# Tuning a minibinder against a 4Fe-4S ferredoxin-type protein

The target is a 4Fe-4S ferredoxin-type domain-containing protein from a Patescibacteria bacterium, and the starting design is a helical minibinder of 90 residues.

Target sequence, possibly a single domain: MSKTLKATQVDKCNGCELCSLEAQRQLKKVGLEESLIRIFRKKGKDPQTLVNSVEIDPRLNMLNIDKICEICPTSVLEIVDEVENQAK

Starting design: SMRNLIRRERRVAKYHYNMIFRAAKSGKDAKKARKILKKMESVMKETEELLKEAEEMEEDEDEDEFDEELDKKFEKILDKMAKVMKEFNQ

Backbone model:
């Protein structure tokens, strides 16, 4: 049973990068210099429009993902229980 | 290094400030946005002070060494910025 951080509401993302900063802060505490969660601009349904996209490296789940989830001001992130989803 | 992480946070804080500033100029909630700008200015001031502290430590110690006191101060700044932005998005 494991908790996984997912970006379930990406359309709410404002591009603030707070999640990436918090992840990087946590990784610095264990001697790593990367963030493992990144915000990108990419084309949306209208190719003339750019939207935010969130990429999460699975290694991020070894961190305090509750804190990373809470720091997002627009509720883009959600923690899901992989085993619970399968039980249905 | 911790200095580089704080510099990155400074860029993020400026990004938020500019976003709120644009809303203060032309948005329906300009009064709310101006109040929040003051709170964001406080975040930016705390960031500059922490960056000075981190830069001073470089001369005295190995810059790669983890400093728990700086980490706690940085965490508080991130939490404050998140709270300001949650208020802005209400």

All structures here are modeled, and every binding verdict is a prediction drawn from them, not a measurement.

The binder meets the target with its first and third helices. On helix 1, Arg8, Glu9 and Val12 gather around target Leu21, while His16 rests on target Cys16. On helix 3, Asp71, Glu75 and Asp79 face the positive charges of target Arg25 and Lys67, and Leu78, Met81, Ala82 and Met85 cover target Leu21, Leu18, Ile71 and Pro73, respectively.

Each variant makes its swaps in the best binder so far, called the parent sequence, and is compared with it.

## Variant 1: L5R and R8L

Binder Leu5 lies against target Gln24 and Arg25. Binder Arg8 forms a salt bridge with target Glu17 and hydrogen bonds with target Ser20 and Gln24.

Swapping in L5R and R8L is predicted to weaken binding. Arg5 hydrogen-bonds to the backbone of target Lys28, and Leu8 settles among target Leu21, Gly31 and Leu32. These gains may not repay the loss of Arg8's polar links and of helix 3's contact with target Lys29.

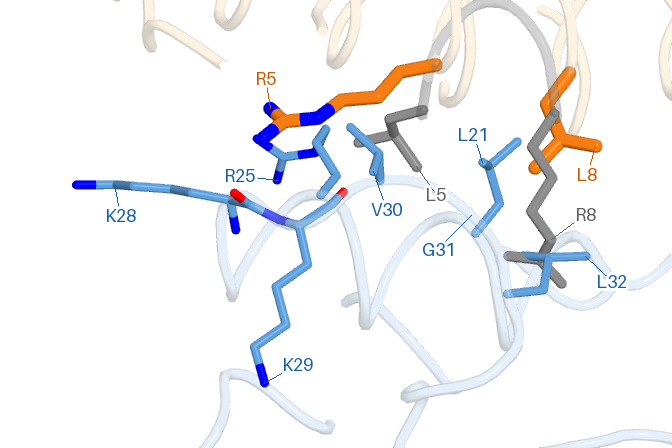
R8L and L5R near target Leu21, Lys28 and Leu32, with old side chains gray, new ones orange and target residues blue. Here and below, any dashes link polar atoms that lie close in one sampled model; a bond that most other predictions lack is treated as absent in the text.

## Variant 2: D71Y and L78I

Binder Asp71 pairs with target Arg25, and binder Leu78 covers target Leu21.

The D71Y and L78I variant is expected to bind on par with the parent sequence, which stays. Tyr71 hydrogen-bonds to the side chain and backbone of target Arg25, perhaps compensating for the lost salt bridge. Ile78 preserves the hydrophobic contact.

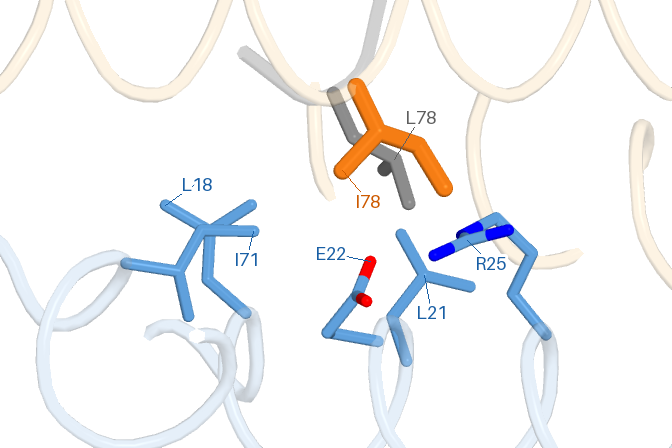
L78I beside target Leu21 and Arg25.

## Variant 3: H16Q and A82R

Binder His16 touches target Cys16, and binder Ala82 sits against target Ile71.

Looking at H16Q and A82R, the predicted verdict is neutral, and neither is kept. Both contacts survive, and Gln16 adds a hydrogen bond to the backbone of target Cys16. Binder Lys86 loses its bond to the backbone of target Glu70, possibly canceling the gain.

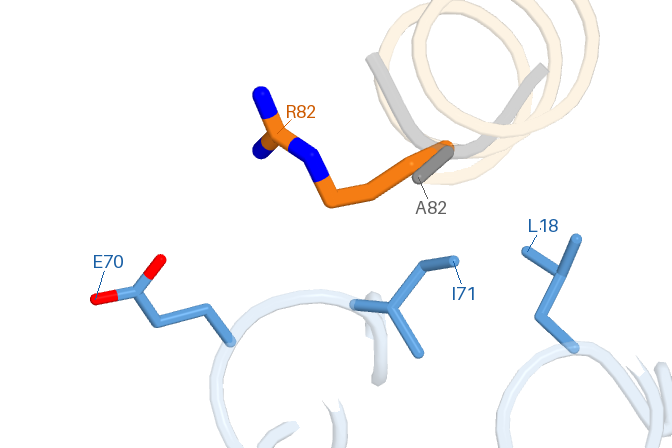
A82R beside target Glu70 and Ile71.

## Variant 4: D71Q, E75D and L78S

Binder Asp71 and Glu75 both form salt bridges with target Arg25, and Glu75 also reaches target Lys67. Binder Leu78 rests on target Leu21.

Swapping in D71Q, E75D and L78S is expected to leave a much weaker binder. Gln71 only grazes target Arg25, the shorter Asp75 misses target Lys67, and Ser78 gives up target Leu21. Losing charge pairing and hydrophobic cover together probably explains the drop.

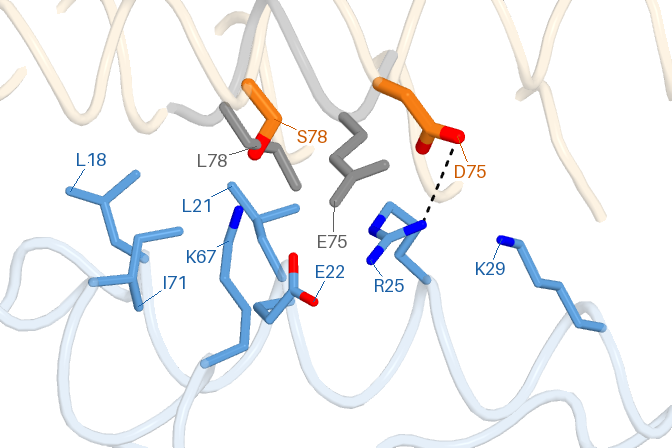
E75D and L78S facing target Leu21, Arg25 and Lys67.

## Variant 5: Y15W and N89R

Binder Tyr15 hydrogen-bonds to the backbone of target Asn14, and binder Asn89 touches target Thr74.

The Y15W and N89R variant is predicted to match the parent sequence, which is retained. Trp15 loses the hydrogen bond and makes only faint contact, while Arg89 stays on target Thr74. That bond may therefore contribute little.

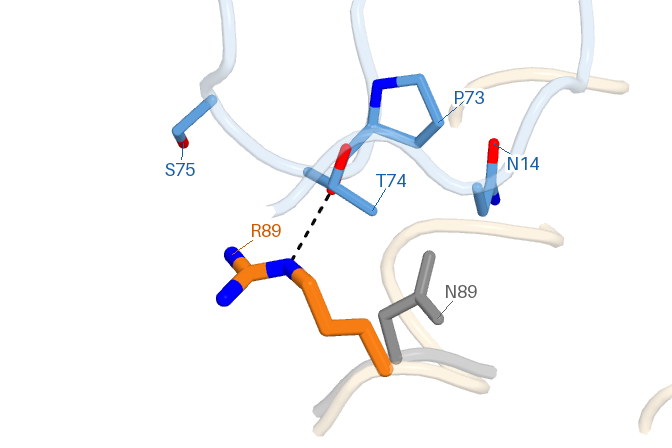
N89R near target Pro73 and Thr74.

## Variant 6: L5R and H16N

Binder Leu5 leans on target Gln24 and Arg25, and binder His16 meets target Cys16 without a hydrogen bond.

For L5R and H16N, the computed verdict is favorable, and this variant becomes the parent sequence. Arg5 lies along target Gln24 and Lys28, and Asn16 hydrogen-bonds to the backbone of target Cys16. Elsewhere, binder Tyr15, Met19 and Met85 gain contacts with target Arg41, Asn14 and Leu18, respectively. The compact amide may let helix 1 fit the target loop more closely, though neither swap is tested alone.

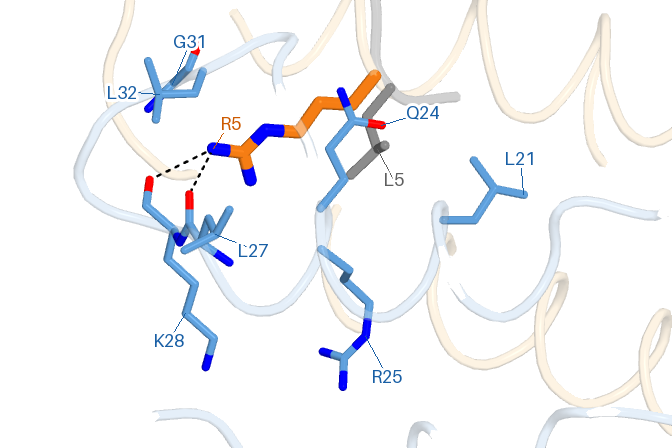
L5R beside target Gln24, Arg25 and Lys28.

## Variant 7: R8Y, Y15Q and E75W

Binder Arg8 pairs with target Glu17, binder Tyr15 hydrogen-bonds to target Arg41, and binder Glu75 bridges target Arg25 and Lys67.

Swapping in R8Y, Y15Q and E75W lowers predicted binding. Tyr8 offers target Glu17 a hydrogen bond, Gln15 hardly reaches the target, and Trp75 leans on target Arg25 without a matching charge. Binder Asp79 also releases target Lys67, so weaker pairing with the basic patch is a likely cause.

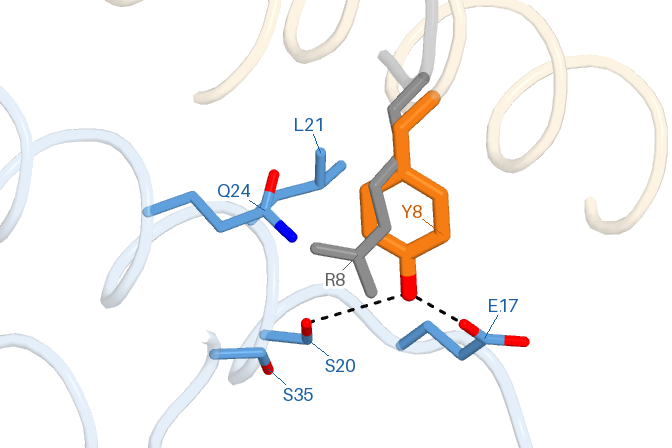
R8Y among target Glu17, Leu21 and Gln24.

## Variant 8: R5E, D71E and M85L

Binder Arg5 touches target Gln24 and Lys28, binder Asp71 pairs with target Arg25, and binder Met85 covers target Leu18 and Pro73.

The R5E, D71E and M85L variant is predicted to bind more weakly than the parent sequence. The new side chains all keep those partners, while a few neighboring contacts shift, with binder Leu78 leaving target Glu22. The contacts offer no clear explanation.

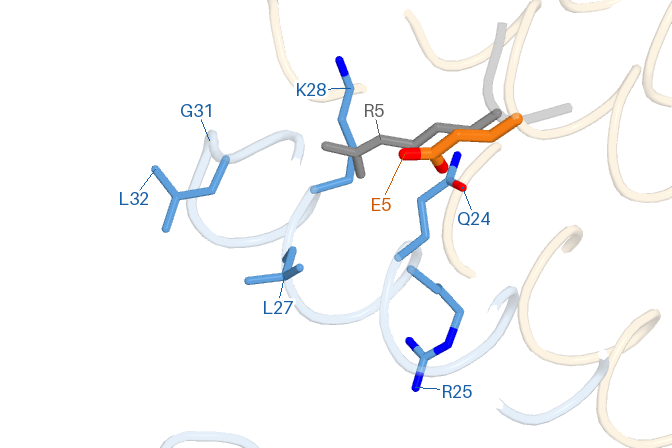
R5E near target Gln24 and Lys28.

## Variant 9: S1Y and F74W

Binder Ser1 just brushes target Glu33, and binder Phe74 lies against target Arg25.

Looking at S1Y and F74W, the predicted verdict is strongly unfavorable. Tyr1 hydrogen-bonds to the backbone of target Lys28, and Trp74 remains on target Arg25. The larger rings may be hard to accommodate, but the contacts themselves do not account for the drop.

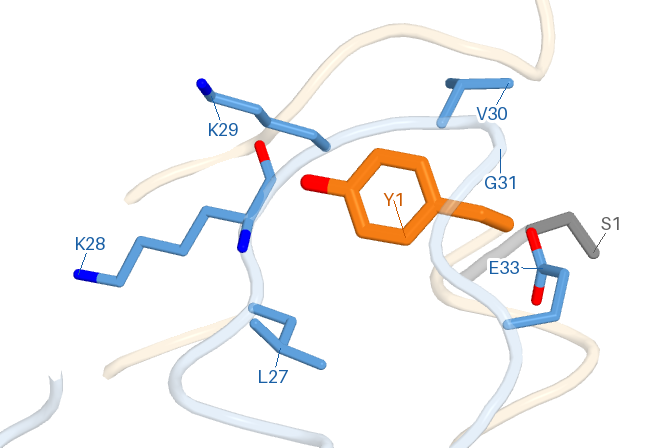
S1Y near target Lys28, Lys29 and Glu33.

## Variant 10: Y15G and D71E

Binder Tyr15 hydrogen-bonds to target Arg41, and binder Asp71 holds a salt bridge with target Arg25.

Swapping in Y15G and D71E is expected to leave an about equally good binder, so the parent sequence stands. Glu71 keeps the salt bridge, Gly15 has no lasting contact, and binder Arg8 lets go of target Glu17. The lost links appear dispensable, unless Glu71 offsets their cost.

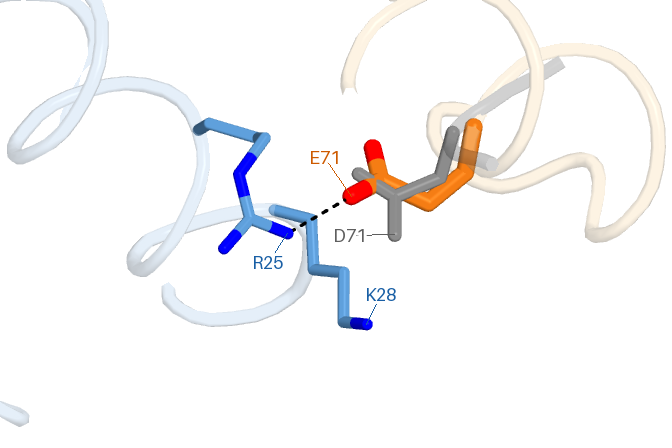
D71E beside target Arg25 and Lys28.

## Variant 11: D71Q and A82M

Binder Asp71 pairs with target Arg25, and the small binder Ala82 fits against target Ile71.

The D71Q and A82M variant is predicted to bind far more weakly than the parent sequence. Met82 still meets target Ile71, but neutral Gln71 scarcely reaches target Arg25. Binder Glu75 and Arg8 lose their salt bridges to target Lys67 and Glu17. The missing charge, the added bulk or both may unsettle the interface.

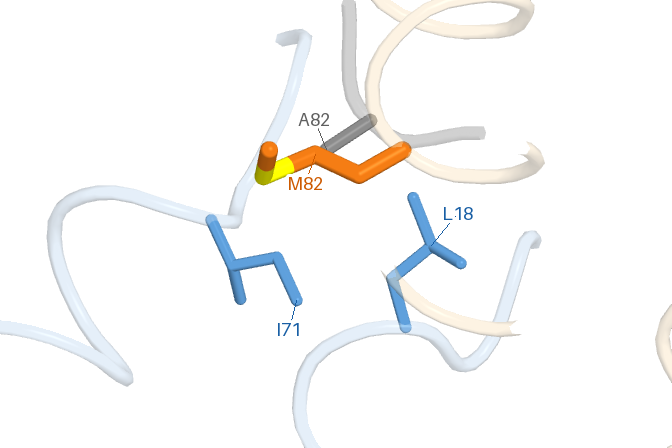
A82M beside target Leu18 and Ile71.

## Variant 12: S1Y, N16H and F74Y

Binder Ser1 makes little contact, binder Asn16 bonds to the backbone of target Cys16, and binder Phe74 rests on target Arg25.

For S1Y, N16H and F74Y, the modeled verdict is strongly unfavorable. Tyr1 finds target Val30 and Tyr74 stays on target Arg25, but His16 lacks the backbone bond and binder Arg8 loses polar links. Those losses may contribute, although variant 9 also casts suspicion on positions 1 and 74.

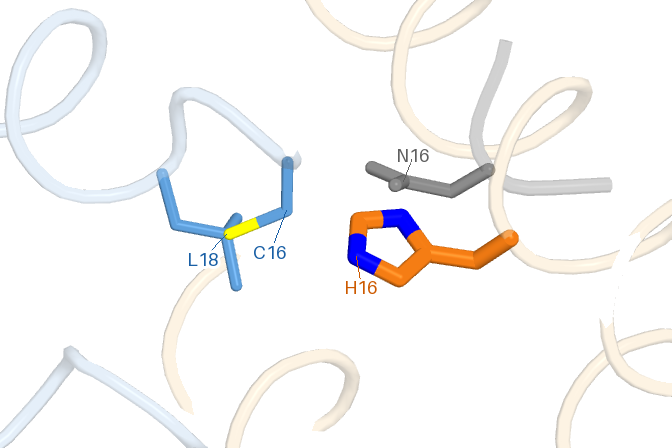
N16H beside target Cys16 and Leu18.

## Variant 13: R5L, K45E and F66Y

Binder Arg5 and Phe66 both touch target Lys28, while binder Lys45, on helix 2, has no stable target partner.

Swapping in R5L, K45E and F66Y leaves predicted binding about the same, and none is kept. Leu5 returns to target Gln24 and Arg25, Tyr66 meets target Lys29, and Glu45 stays unengaged. This suggests that position 5 does not require a positive charge.

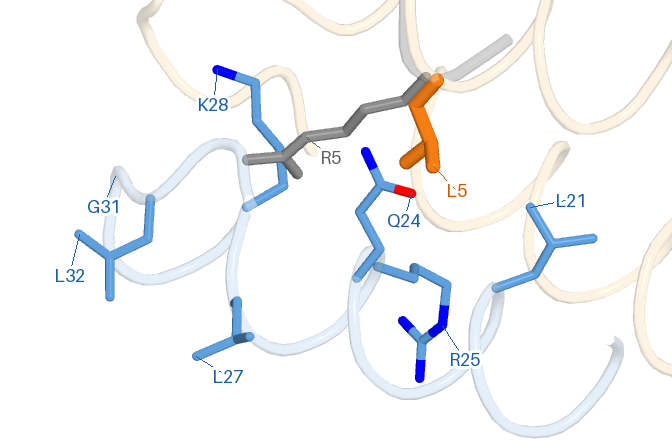
R5L near target Gln24, Arg25 and Lys28.

## Variant 14: M19V and F66L

Binder Met19 reaches target Asn14, and binder Phe66 reaches target Lys28.

The M19V and F66L variant is expected to show weaker binding than the parent sequence. Neither Val19 nor Leu66 holds on to the target, probably because the smaller side chains cannot span the gap to its loops.

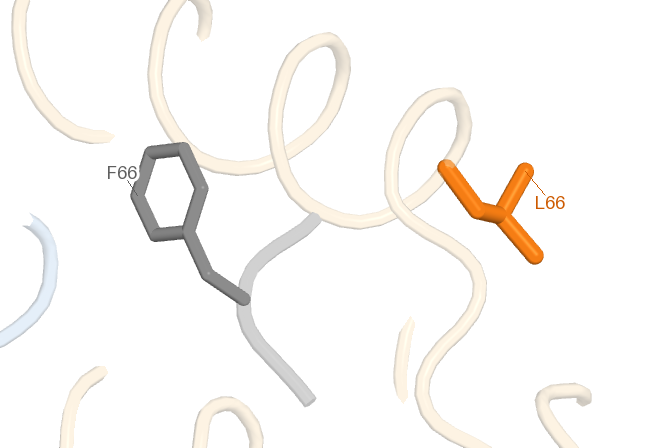
F66L, with the old binder overlaid on the new pose and no target residue near enough to draw.

## Variant 15: R5L, N16H and L51E

Binder Arg5 lies along target Gln24 and Lys28, and binder Asn16 bonds to target Cys16. Binder Leu51, on helix 2, has no regular target contact.

Looking at R5L, N16H and L51E, the computed verdict is unfavorable. Leu5 and His16 restore the starting residues, and Glu51 finds no partner. The hydrogen bonds to target Cys16 and Arg41 disappear. Since variant 13 tolerates R5L, losing Asn16 is the likelier cause, though Glu51 could also disturb the fold.

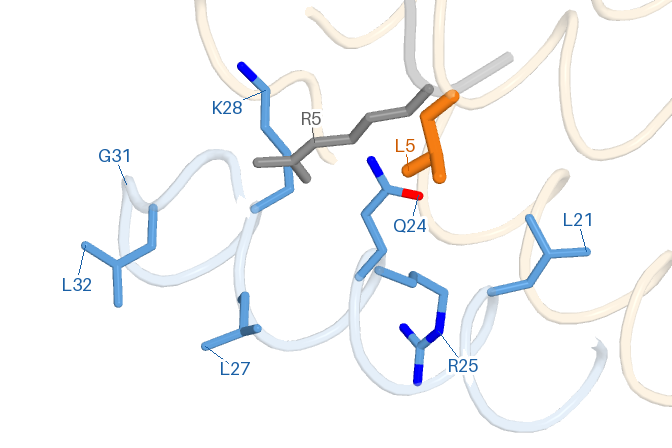
R5L facing target Gln24 and Arg25.

## Variant 16: R8L, T47I and D71E

Binder Arg8 makes polar links to target Glu17, Ser20 and Gln24. Binder Thr47, on helix 2, has no consistent target contact, and binder Asp71 pairs with target Arg25.

Swapping in R8L, T47I and D71E is predicted to give a stronger binder, which becomes the parent sequence. Leu8 nestles among target Leu21, Val30, Gly31 and Leu32, Glu71 keeps the salt bridge, and Ile47 stays off the interface. Binder Arg5 gains a hydrogen bond to the backbone of target Arg25.

Burying leucine in this nonpolar patch plausibly helps. Yet variant 1 also carries Arg5 and Leu8 and fares worse, so any benefit seems to depend on the accompanying swaps.

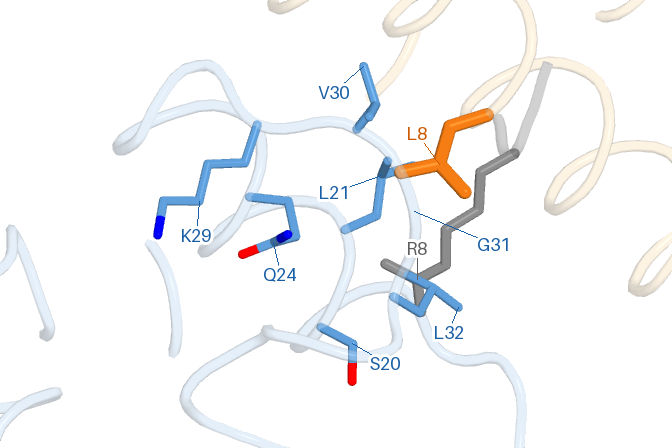
R8L among target Leu21, Val30, Gly31 and Leu32.

## Variant 17: R5K, E9A and L78Y

Binder Arg5 bonds to the backbone of target Arg25. Binder Glu9 and Leu78 both touch target Leu21, and Leu78 also meets target Glu22 and Ile71.

The R5K, E9A and L78Y variant is expected to bind much more weakly than the parent sequence. Lys5 bonds to the backbone of target Gln24, Ala9 keeps its contact, and Tyr78 adds hydrogen bonds to target Glu22 and the Leu18 backbone. However, binder Leu8 withdraws from target Gly31 and Leu32, suggesting a poorer fit for helix 1.

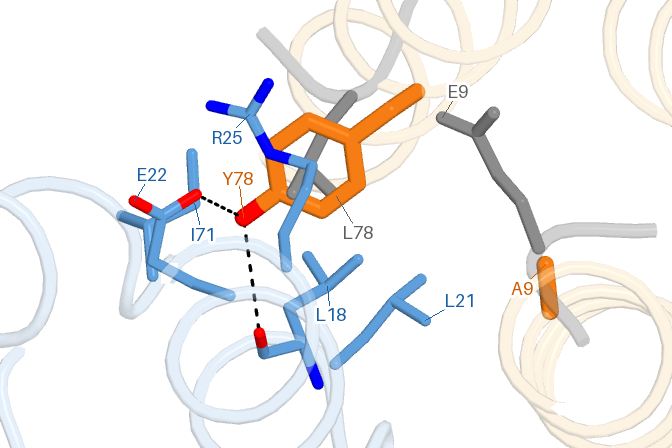
L78Y and E9A around target Leu18, Leu21 and Glu22.

## Variant 18: M81Y and K86I

Binder Met81 covers target Leu18, and binder Lys86 lies against target Pro73.

For M81Y and K86I, the predicted verdict is strongly unfavorable. The binder cannot be placed reliably, so its new contacts are unknown. One guess is that rigid tyrosine fits poorly where flexible methionine sits.

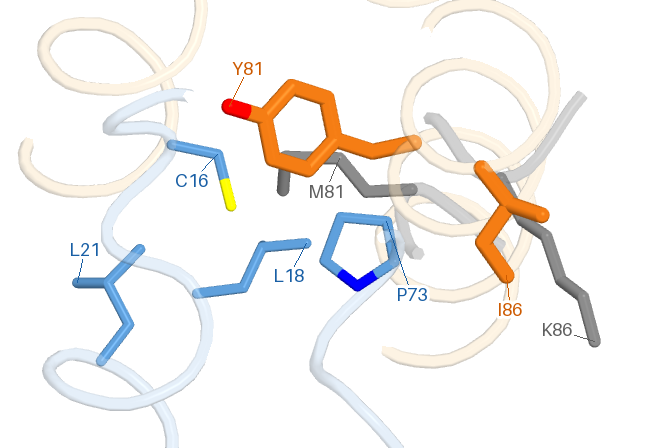
M81Y and K86I with target Leu18 and Pro73.

## Variant 19: R5Y and E9W

Binder Arg5 engages target Lys28 and the backbone of target Arg25, while binder Glu9 borders target Leu21.

Swapping in R5Y and E9W is predicted to weaken binding greatly. Tyr5 shifts to target Lys29 and Val30 without the backbone bond, and Trp9 spreads over target Leu21 and Arg25. The large rings may crowd helix 1 out of position.

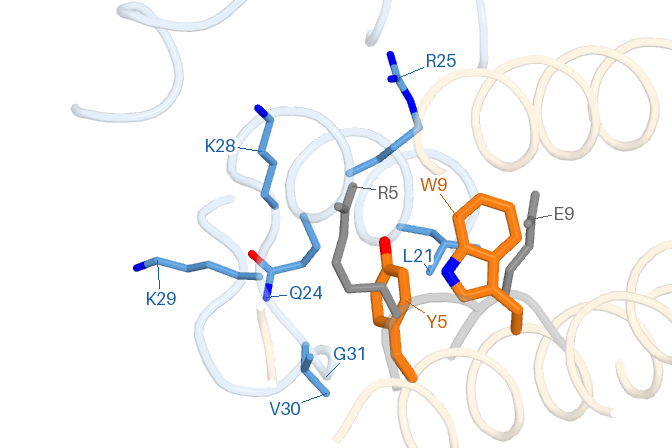
R5Y and E9W near target Leu21, Arg25, Lys29 and Val30.

## The final design

Variant 16 is the best overall, with predicted binding far better than that of the starting design. It carries L5R, R8L, H16N, T47I and D71E, and its interface is modeled with confidence.

Final sequence: SMRNRIRLERRVAKYNYNMIFRAAKSGKDAKKARKILKKMESVMKEIEELLKEAEEMEEDEDEDEFDEELEKKFEKILDKMAKVMKEFNQ

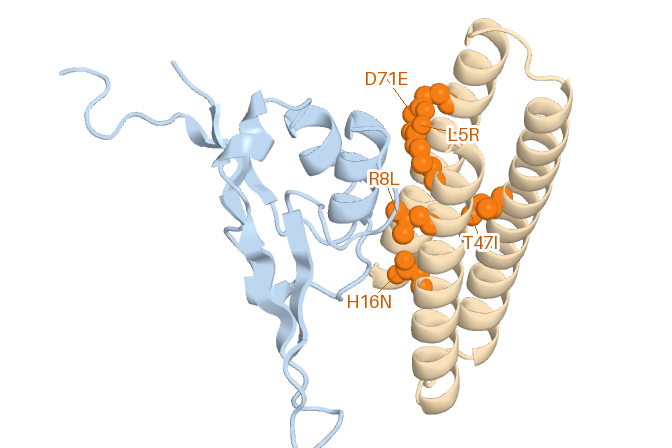
The final complex, with the target pale blue, the binder pale orange and side chains changed from the start as orange spheres.

## What this target wants from a binder

The predictions favor a hydrophobic center over target Leu18, Leu21, Ile71 and Pro73, supplied by binder Val12, Phe74, Leu78, Met81, Ala82 and Met85. Isoleucine appears acceptable at 78. In the final sequence, binder Leu8 extends this surface to the target loop from Val30 to Leu32.

Beside that center, they favor acids at binder positions 71, 75 and 79, facing target Arg25 and Lys67. Either acid serves at 71, where a hydrogen-bonding tyrosine also seems tolerated, while glutamate at 75 reaches both partners. They also favor binder Asn16 bonding to the backbone of target Cys16. Binder positions 15 and 89 look more forgiving.

The predictions disfavor variants with glutamine at binder position 71, serine or tyrosine at 78, smaller side chains at both 19 and 66, or new aromatic residues at 1, 5, 9, 74 or 81. Each of these swaps comes with others, so the warnings apply most firmly to the combinations tried.